# Substitutions in a nanobody modelled against a FabA/FabZ dehydratase

The starting design was a 123-residue nanobody set against a beta-hydroxyacyl-(acyl-carrier-protein) dehydratase, FabA/FabZ, from Desulfovibrionaceae. Every verdict on binding is a prediction from a modelled interface, with structures and outcomes alike computed rather than measured.

Target sequence: MDLRNHIENSATTLESRDGAYTRSFCFKPDFPGFDGHFPDNPILPGVVQVLLGELSSLIGLSAEYPNKKFTLESVTRCKFLRPVKPDETLCLKFTIKAKELKYITICSLTVNGETAASYQLIFSPKADL

Starting nanobody: EVQLVESGGGLVQPGGSLRLSCAASGFTSSTVSVIGWVRRAPGKGEELVARLYTDSGDTYYADSVKGRFTISADISKNTAYLQMNSLRVEDTAVYYCARLVVDLRRYEVSWIWGQGTLVTVSS

Predicted structure:
């Protein structure tokens, strides 16, 4: 099973409230995203934390812009501020900003209200507009 | 796999009401809980009329229909509704129900549409 499928199976449904989007995850110790990172001290890799935002942003963008499809162009302003361990509830929150040809999701991940990661994802529309 | 069938369209006078229904079949747990109604008026592009997040109840309505249209869902019947009140001639369109789905193999999220139901508002 692909890592993206494991992520989606662990995710709550994306919610929209007051212009913000939220989604939660909880990864068990056997989640493949921990493999090799690190023996006897599993910590969720930063690339997986960004992937959580990417998959969730695609859902939110598609819900808001039904006539468009999106490709991730870049990740900016990426910070990882505490480790994320198994069995912790990870809350993703993001907002969407649209600027001409760019769609930006401003993302944060928290554990018990404490920021674990923040980053911005920059998307562009695909050719079949 | 997922199929959407709209019903409830027809001819109605200005000021009248219609209720559109959308029955879904083939639904799986991987389908995102976002339901929408889109319309295409003659000579115009597609307009998102209403959208509902079924878990939170959060709604969106196009400015052209705010206060007149209401989106809802009956999850137990796998059915979405659009209640249209105080209809105007400019509401004349083919109305499509839509559901958001995730295709993780292609790394895509997209809407699935039904075949549409025609609403004509005319005196």
């Amino acid at each position: 099973m692909d890592l993206r499928n494991h992520i989606e199976n662990s995710a709550t449904t994306l919610e929209s409230r007051d212009g913000a989007y939220t989604r939660s995850f909880c990864f068990k110790p056997d989640f493949p995203g921990f493999d090799g990172h690190f023996p006897d001290n599993p910590i969720l890799p930063g690339v997986v934390q960004v992937l959580l935002g990417e998959l969730s942003s695609l859902i939110g963008l598609s819900a808001e812009y039904p006539n468009k499809k999106f490709t991730l162009e870049s990740v900016t302003r990426c910070k990882f501020l505490r480790p994320v361990k198994p069995d912790e509830t990870l809350c993703l929150k993001f907002t969407i900003k649209a600027k001409e040809l760019k769609y930006i999701t401003i993302c944060s991940l928290t554990v018990n209200g404490e920021t674990a990661a923040s980053y911005q994802l920059i998307f562009s529309p695909k050719a079949d507009l | 796999e997922v199929q959407l069938v709209e019903s409830g369209g027809g001819l109605v006078q200005p000021g009248g009401s219609l209720r559109l229904s959308c029955a879904a079949s083939g639904f799986t747990s991987s389908t995102v809980s976002v339901i929408g109604w889109v319309r295409r008026a003659p000579g115009k592009g597609e307009e998102l009329v209403a959208r509902l997040y079924t878990d939170s109840g959060d709604t969106y309505y196009a400015d052209s229909v705010k206060g007149r249209f209401t989106i809802s869902a009956d999850i137990s019947k796998n059915t979405a509704y659009l209640q249209m009140n105080s209809l105007r001639v400019e509401d004349t369109a083919v109305y499509y129900c839509a559901r958001l789905v995730v295709d993780l193999r292609r790394y895509e999220v997209s809407w699935i549409w039904g075949q549409g139901t025609l609403v004509t508002v005319s005196s």

Numbering is sequential along each chain and follows no antibody scheme.

The binder's CDR2 lay against a target strand, where its Tyr53 rested on Leu14, Glu15, Ser16 and nearby Tyr21. Binder Ser56 touched target Glu15, binder Asp58 hydrogen-bonded to target Ser16, and binder Arg51 formed a salt bridge with target Glu64.

The binder's Val32 in CDR1 and Leu100, Val102, Val109 and Trp111 in CDR3 covered a target helix at Leu58, Ile59, Ser62 and Ala63. Its Leu104 and Tyr107 reached the target's N-terminal helix, while its framework Leu48 met target Pro66. This design was the first running best.

## Design 1: L100M and L104K

With L100M and L104K in place, predicted binding fell. In CDR3, Leu100 had rested on target Ser62 and Ala63, and Leu104 on target Asn5 and Glu8. Both replacements were longer and more flexible, and lysine added a charge. The variant could not be placed reliably, so its contacts offered no explanation, and both leucines stayed.

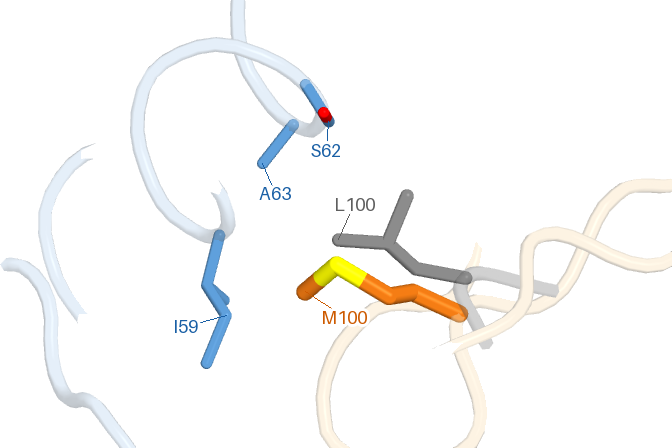
L100M overlaid on the earlier pose near target Ile59, Ser62 and Ala63, with the old side chain gray, the new one orange and target residues blue. These views use one predicted model apiece and draw its polar contacts as dashes; the discussion ignores those that don't recur across predictions.

## Design 2: Y53G and D58S

When Y53G and D58S were introduced into the running best, predicted binding weakened. Glycine removed the CDR2 ring that had covered target Leu14 through Ser16 and Tyr21, while serine shortened the side chain that had bonded to target Ser16. Losing either interaction could have mattered, but no dependable pose emerged, and the pair was dropped.

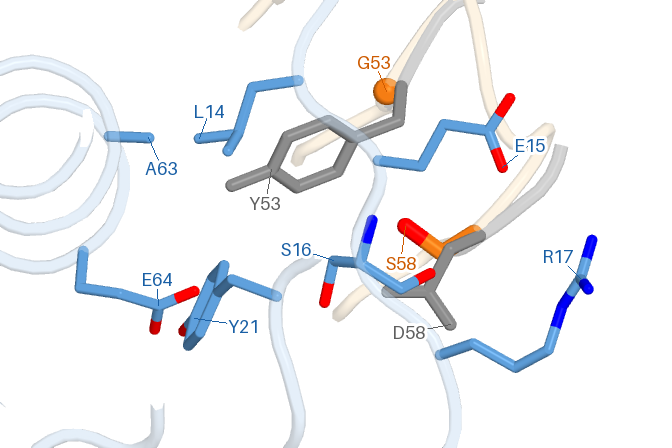
Y53G and D58S overlaid on the earlier pose, near target Leu14, Glu15, Ser16 and Tyr21.

## Design 3: Y53W

Assessed against the target, the Y53W variant was predicted to bind far more strongly than the running best. Tryptophan kept the tyrosine's partners and also reached target Ala63, its larger ring spanning strand and helix.

In CDR1, Thr31 gained hydrogen bonds to target Glu8 and Arg23, plus a backbone-to-backbone bond with target Leu14. The benefit therefore probably combined broader packing with a better-seated neighbouring loop. This design became the running best.

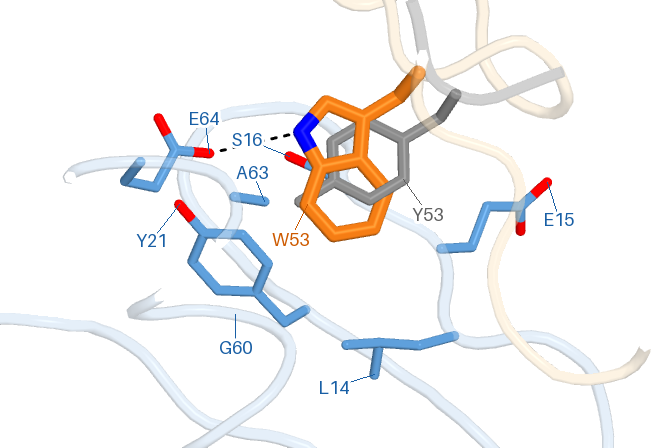
Y53W among target Leu14, Glu15, Ser16, Tyr21 and Ala63.

## Design 4: L104V and S110Y

With L104V and S110Y in CDR3, modelled binding fell sharply. Valine kept the leucine's contact with target Glu8 and added Asn5, while residue 110 only grazed target Lys69 as either serine or tyrosine.

The losses lay elsewhere: the backbones of binder Thr31 and Val109 lost their bonds to target Arg23 and Lys69, respectively, and binder Tyr107 left target Glu8. The loops may have shifted, though neither substitution could be singled out. Neither was kept.

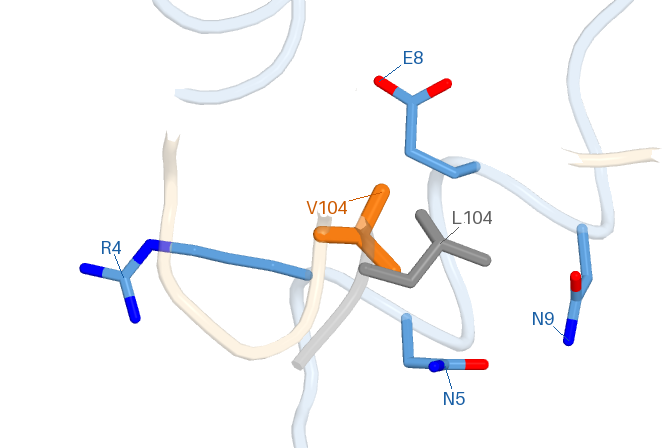
L104V beside target Arg4, Asn5, Glu8 and Asn9.

## Design 5: V109H

When V109H entered the running best, predicted binding was greatly weakened. Val109 in CDR3 had nestled against target Leu58, Ile59 and Ser62, with its backbone bonded to target Lys69. A larger, polar ring probably suited this mostly hydrophobic patch poorly, although there was no trustworthy pose to confirm it. Valine stayed.

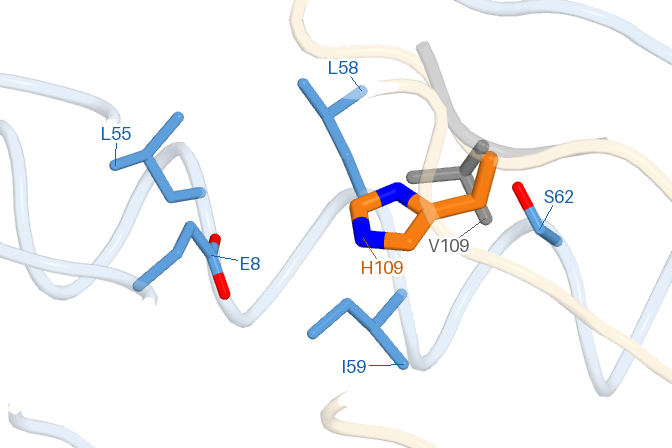
V109H near target Leu55, Leu58, Ile59 and Ser62.

## Design 6: T31S and V109A

The variant carrying T31S and V109A was predicted to bind about as strongly as the running best. Binder Ser31, like threonine, hydrogen-bonded to target Glu8, Leu14 and Arg23, but no longer packed against Glu8. Binder Ala109 kept the backbone bond to target Lys69 and gave up the valine's helix contacts.

Meanwhile, binder Arg51 gained a bond to the backbone of target Ala63, and binder Val102 left target Glu8. Gains may have offset losses, so smaller side chains were tolerated in this combination. The running best was unchanged.

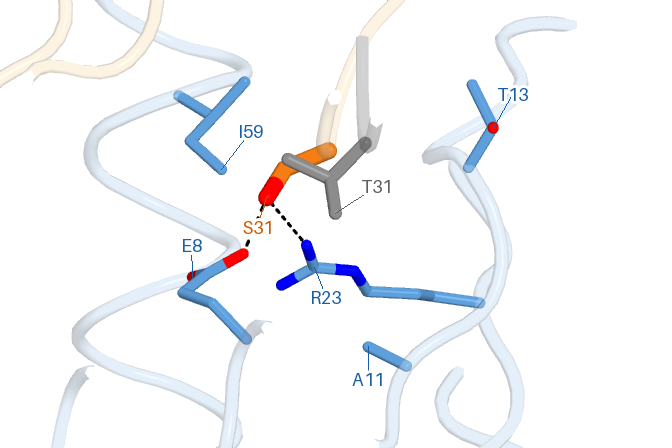
T31S near target Glu8, Thr13 and Arg23.

## Design 7: T31D

With T31D in place, computed binding dropped steeply. Aspartate lost the threonine's bonds to target Glu8, Leu14 and Arg23 and merely brushed Thr13. Binder Tyr107 also lost contact with target Glu8. Repulsion between that glutamate and the new carboxylate plausibly pushed CDR1 away, a problem neutral serine would not have faced. The substitution was discarded.

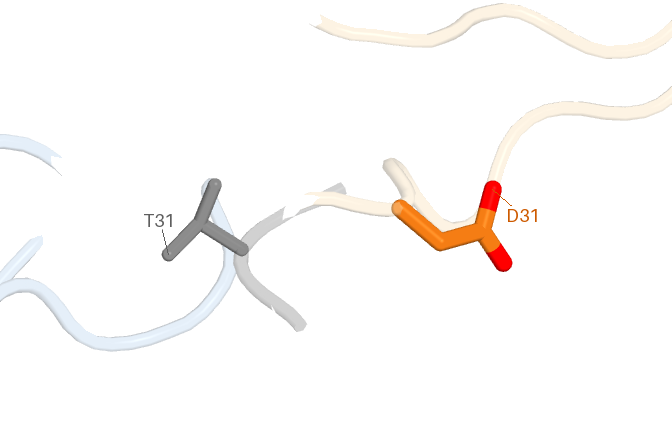
T31D with the old binder overlaid on the new pose and no target residue close enough to draw.

## Design 8: R51H and L100I

When R51H and L100I were introduced, predicted binding became much weaker. Histidine is shorter than arginine and mostly neutral, so it was unlikely to preserve the CDR2 salt bridge to target Glu64. Isoleucine moved the branch point of the CDR3 side chain facing target Ser62 and Ala63. Without a reliable pose, both explanations remained tentative, and the pair was set aside.

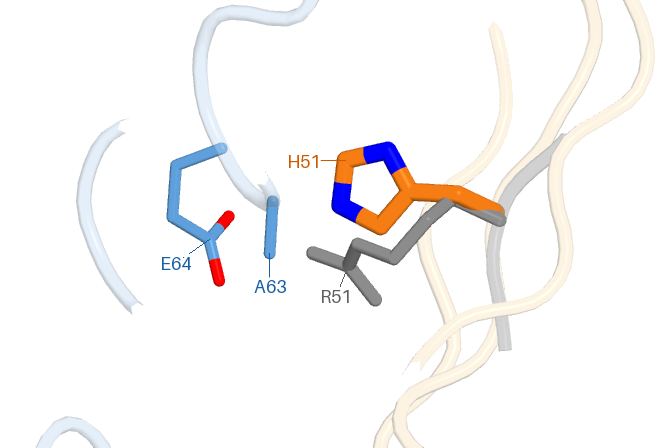
R51H overlaid on the earlier pose beside target Ala63 and Glu64.

## Design 9: E108Q

The E108Q variant was predicted to bind less strongly than the running best. Neither glutamate nor glutamine at this CDR3 position held a lasting contact with the target. Even so, binder Thr31 lost its bonds to target Glu8, Leu14 and Arg23, while binder Arg51 and Tyr107 picked up contacts with target Ala63 and Glu54, respectively. Local contacts did not explain the result, which suggested an indirect effect on how the binder sat. Glutamate was retained.

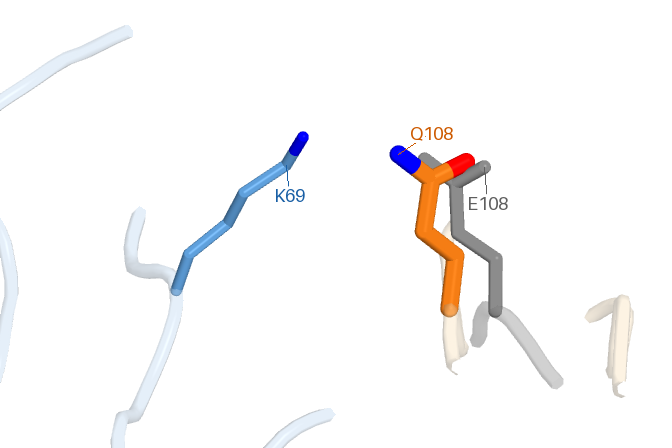
E108Q with target Lys69.

## Design 10: T31Q and Y107F

With T31Q and Y107F in place, predicted binding rose. Binder Gln31 kept the packing against target Glu8 and the backbone bond with Leu14, though not the threonine's bonds to Glu8 and Arg23.

Binder Tyr107 had touched target Arg4, Glu8 and Leu55 and bonded to the Leu55 backbone. Phenylalanine, lacking the hydroxyl, lay against Glu8, Leu55 and Leu58, and binder Val102 left target Glu8. A less polar ring may have suited those leucines, but the contacts did not clearly explain the gain or assign it to one substitution. Both passed into the running best.

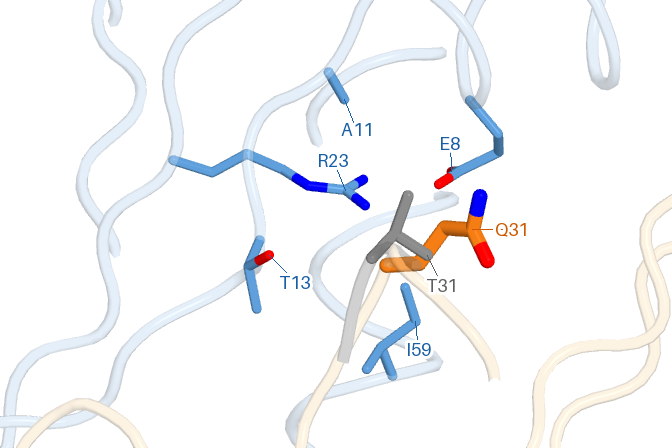
T31Q near target Glu8, Thr13 and Arg23.

## Design 11: L104P

When L104P was added to the running best, modelled binding weakened severely. Leucine had leaned on target Glu8, whereas proline scarcely reached target Asn5. Proline restricts the backbone and lacks an amide hydrogen, so it may have distorted CDR3 as well as removing packing. A new bond from binder Gln31 to the backbone of target Glu8 did not compensate, and leucine stayed.

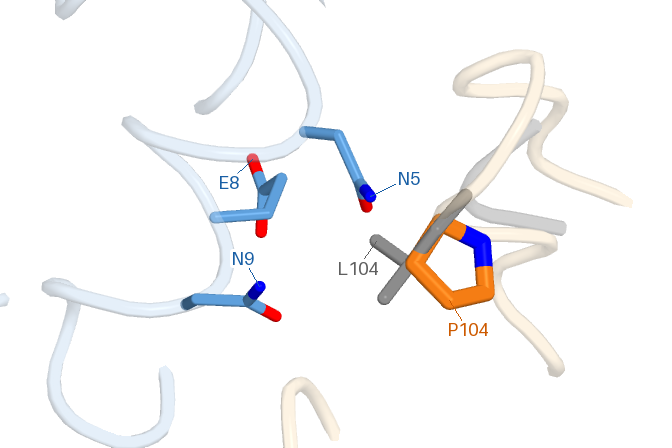
L104P beside target Asn5, Glu8 and Asn9.

## Design 12: L104I and F107H

The variant with L104I and F107H was predicted to bind far less strongly than the running best. Binder residue 104 traded target Glu8 for Asn5. Binder His107 hydrogen-bonded to target Asp2 and Asn5 and touched Arg4, giving up the phenylalanine's contacts with Glu8, Leu55 and Leu58. Surface hydrogen bonds compete with water and may not have repaid the lost packing, though either substitution could have been responsible. Both were dropped.

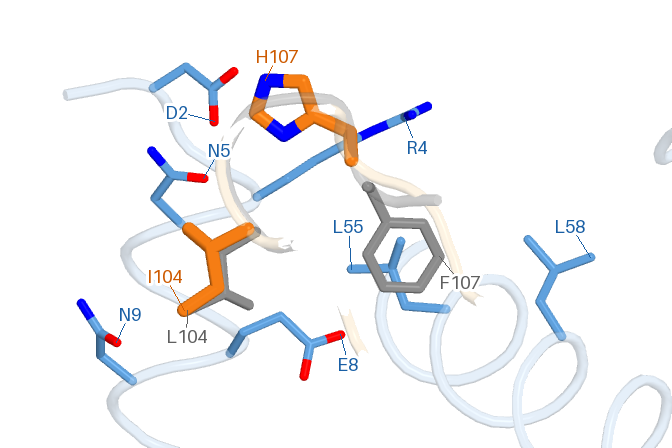
L104I and F107H near target Asp2, Arg4, Asn5, Glu8, Leu55 and Leu58.

## Design 13: D55N and V109I

With D55N and V109I in place, computed binding rose. Asp55 in CDR2 had sat close to the like-charged target Glu15. Neutral asparagine packed against that glutamate and bonded to the backbone of target Leu14. In CDR3, isoleucine kept the valine's contacts with target Ile59, Ser62 and Lys69 and extended to Leu58.

Binder Phe107 exchanged target Leu58 for Arg4, and binder Arg51 gained a bond to the backbone of target Ala63. Relief of repulsion and fuller hydrophobic packing were both plausible contributors. The pair was carried forward as the running best.

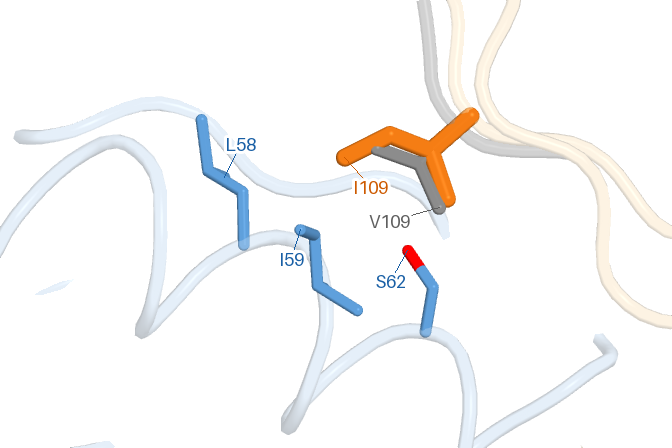
V109I beside target Leu58, Ile59 and Ser62.

## Design 14: D58S and L104V

When D58S and L104V were introduced, predicted binding was essentially unchanged. Binder Ser58 lost the aspartate's hydrogen bond to target Ser16 and hardly reached it, and binder Asn55 lost its bond to target Leu14. Binder Val104 packed against target Asn5 and Glu8, without the backbone bond to Asn5 that leucine made in the running best.

Each substitution had appeared in an earlier losing pair, so this result cast suspicion on their partners, Y53G and S110Y, although the surrounding sequence differed. The running best stood.

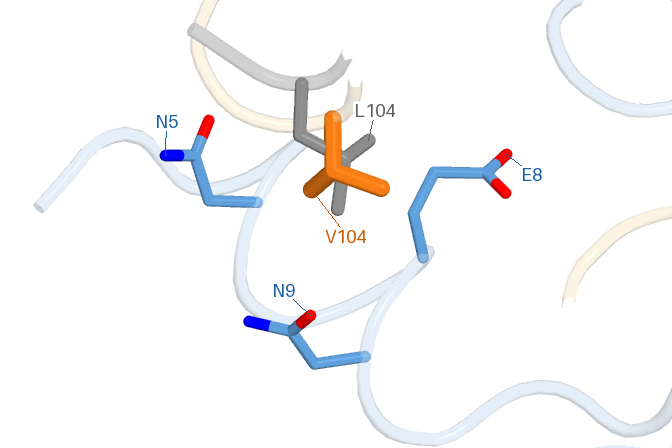
L104V beside target Asn5, Glu8 and Asn9.

## Design 15: S33I and D58Q

The S33I and D58Q variant was predicted to bind much less strongly than the running best. Ser33 in CDR1 had only skimmed target Thr13, whereas isoleucine met target Ile59. Binder Gln58 bonded to the backbone of target Arg17 in place of the aspartate's partner, Ser16.

New hydrogen bonds appeared elsewhere, but binder Ser30 lost its bond to target Thr13, and binder Gln31 lost its packing against target Glu8 and its backbone pairing with Leu14. Displacement of CDR1 may have outweighed the gains. Neither substitution was kept.

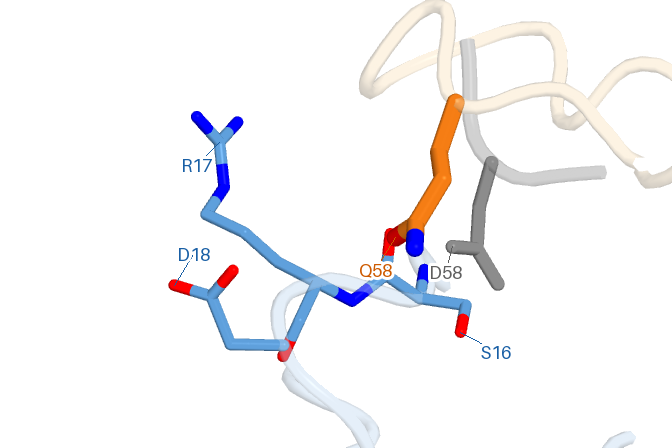
D58Q beside target Ser16, Arg17 and Asp18.

## Design 16: Q31E and N55Y

With Q31E and N55Y in place, predicted binding fell sharply. Binder Glu31 lost the glutamine's hold on target Glu8 and Leu14 and only grazed Thr13, to which binder Ser30 no longer bonded. Binder Tyr55 still touched target Glu15 but lacked the asparagine's bond to Leu14. The resemblance to T31D pointed again to charge repulsion, though the tyrosine may have contributed. The pair was discarded.

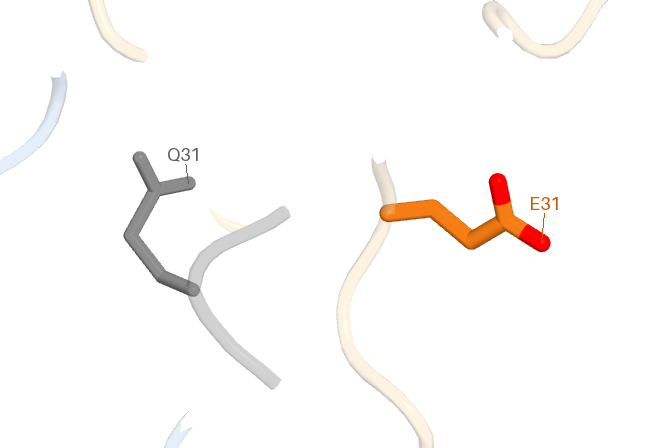
Q31E with the old binder overlaid on the new pose and no target residue near enough to show.

## Design 17: W53F and S56D

When W53F and S56D entered CDR2, modelled binding was greatly weakened. Phenylalanine retained target Ser16, Tyr21 and Ala63 but lost Leu14 and Glu15. Binder Asp56 kept the serine's bond to the backbone of target Ser16 and added packing there, while binder Arg51 and Asn55 lost their bonds to the target backbone. Reduced strand coverage, an extra negative charge near target Glu15, or both could explain the drop. The running best remained.

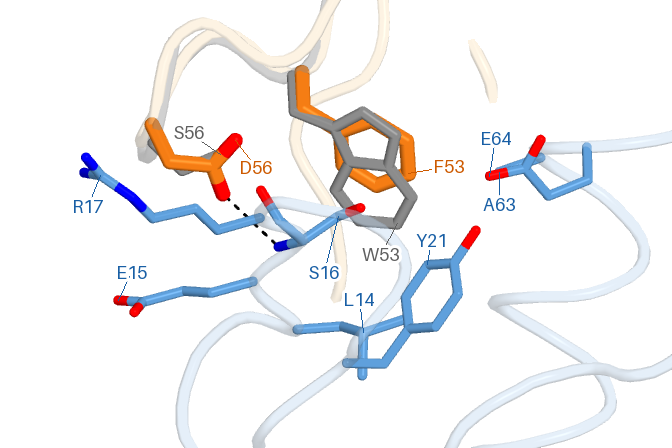
W53F and S56D among target Leu14, Glu15, Ser16, Tyr21 and Ala63.

## Design 18: S56K and L100F

The variant bearing S56K and L100F was predicted to bind far less strongly than the running best. Binder Ser56 had bonded to the backbone of target Ser16, and binder Leu100 had fitted against target Ser62 and Ala63. The bulkier replacements may have crowded these sites, but the pose was too uncertain to tell. Neither was adopted.

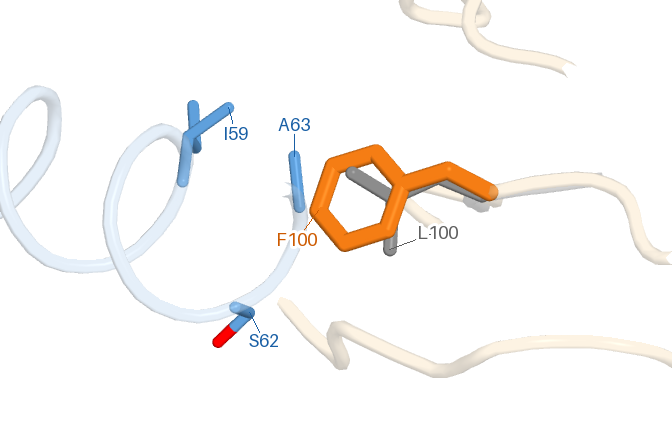
L100F overlaid on the earlier pose near target Ile59, Ser62 and Ala63.

## The final design

Design 13 was the overall best, carrying T31Q, Y53W, D55N, Y107F and V109I. It was predicted to bind far more strongly than the starting design, with a confidently modelled interface.

Final nanobody: EVQLVESGGGLVQPGGSLRLSCAASGFTSSQVSVIGWVRRAPGKGEELVARLWTNSGDTYYADSVKGRFTISADISKNTAYLQMNSLRVEDTAVYYCARLVVDLRRFEISWIWGQGTLVTVSS

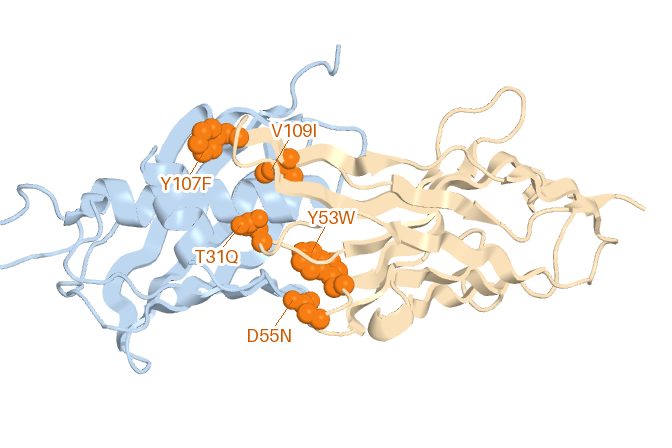
The whole final complex, with the target pale blue, the binder pale orange and side chains that differ from the start as orange spheres.

## What this target wants from a binder

Along the target strand, the predictions favored tryptophan at binder position 53, the only gain traced to a single substitution. They also favored a neutral polar residue at binder position 31, with its backbone paired to target Leu14. Neutral Asn55 in the binder belonged to an improving pair, while its Asp58 appeared replaceable by serine.

Over the target helices, the favored binder kept Arg51 opposite target Glu64 and an aliphatic surface formed by its Val32, Leu100, Val102 and Ile109, flanked by Trp111. Of these, only position 109 was varied alone. Leucine or valine served at binder position 104. Phenylalanine was favored at 107 as part of a pair, although its partners shifted, ending as target Asp2, Arg4 and Asn5 in the final model.

The predictions argued against acidic residues at binder position 31, proline at 104, histidine at 109 and glutamine at 108. Pairs that shrank residue 53 or replaced Leu100 also fared poorly. Overall, they favored close packing, no like charges facing the target's glutamates, and a CDR1 backbone that stayed seated on the target.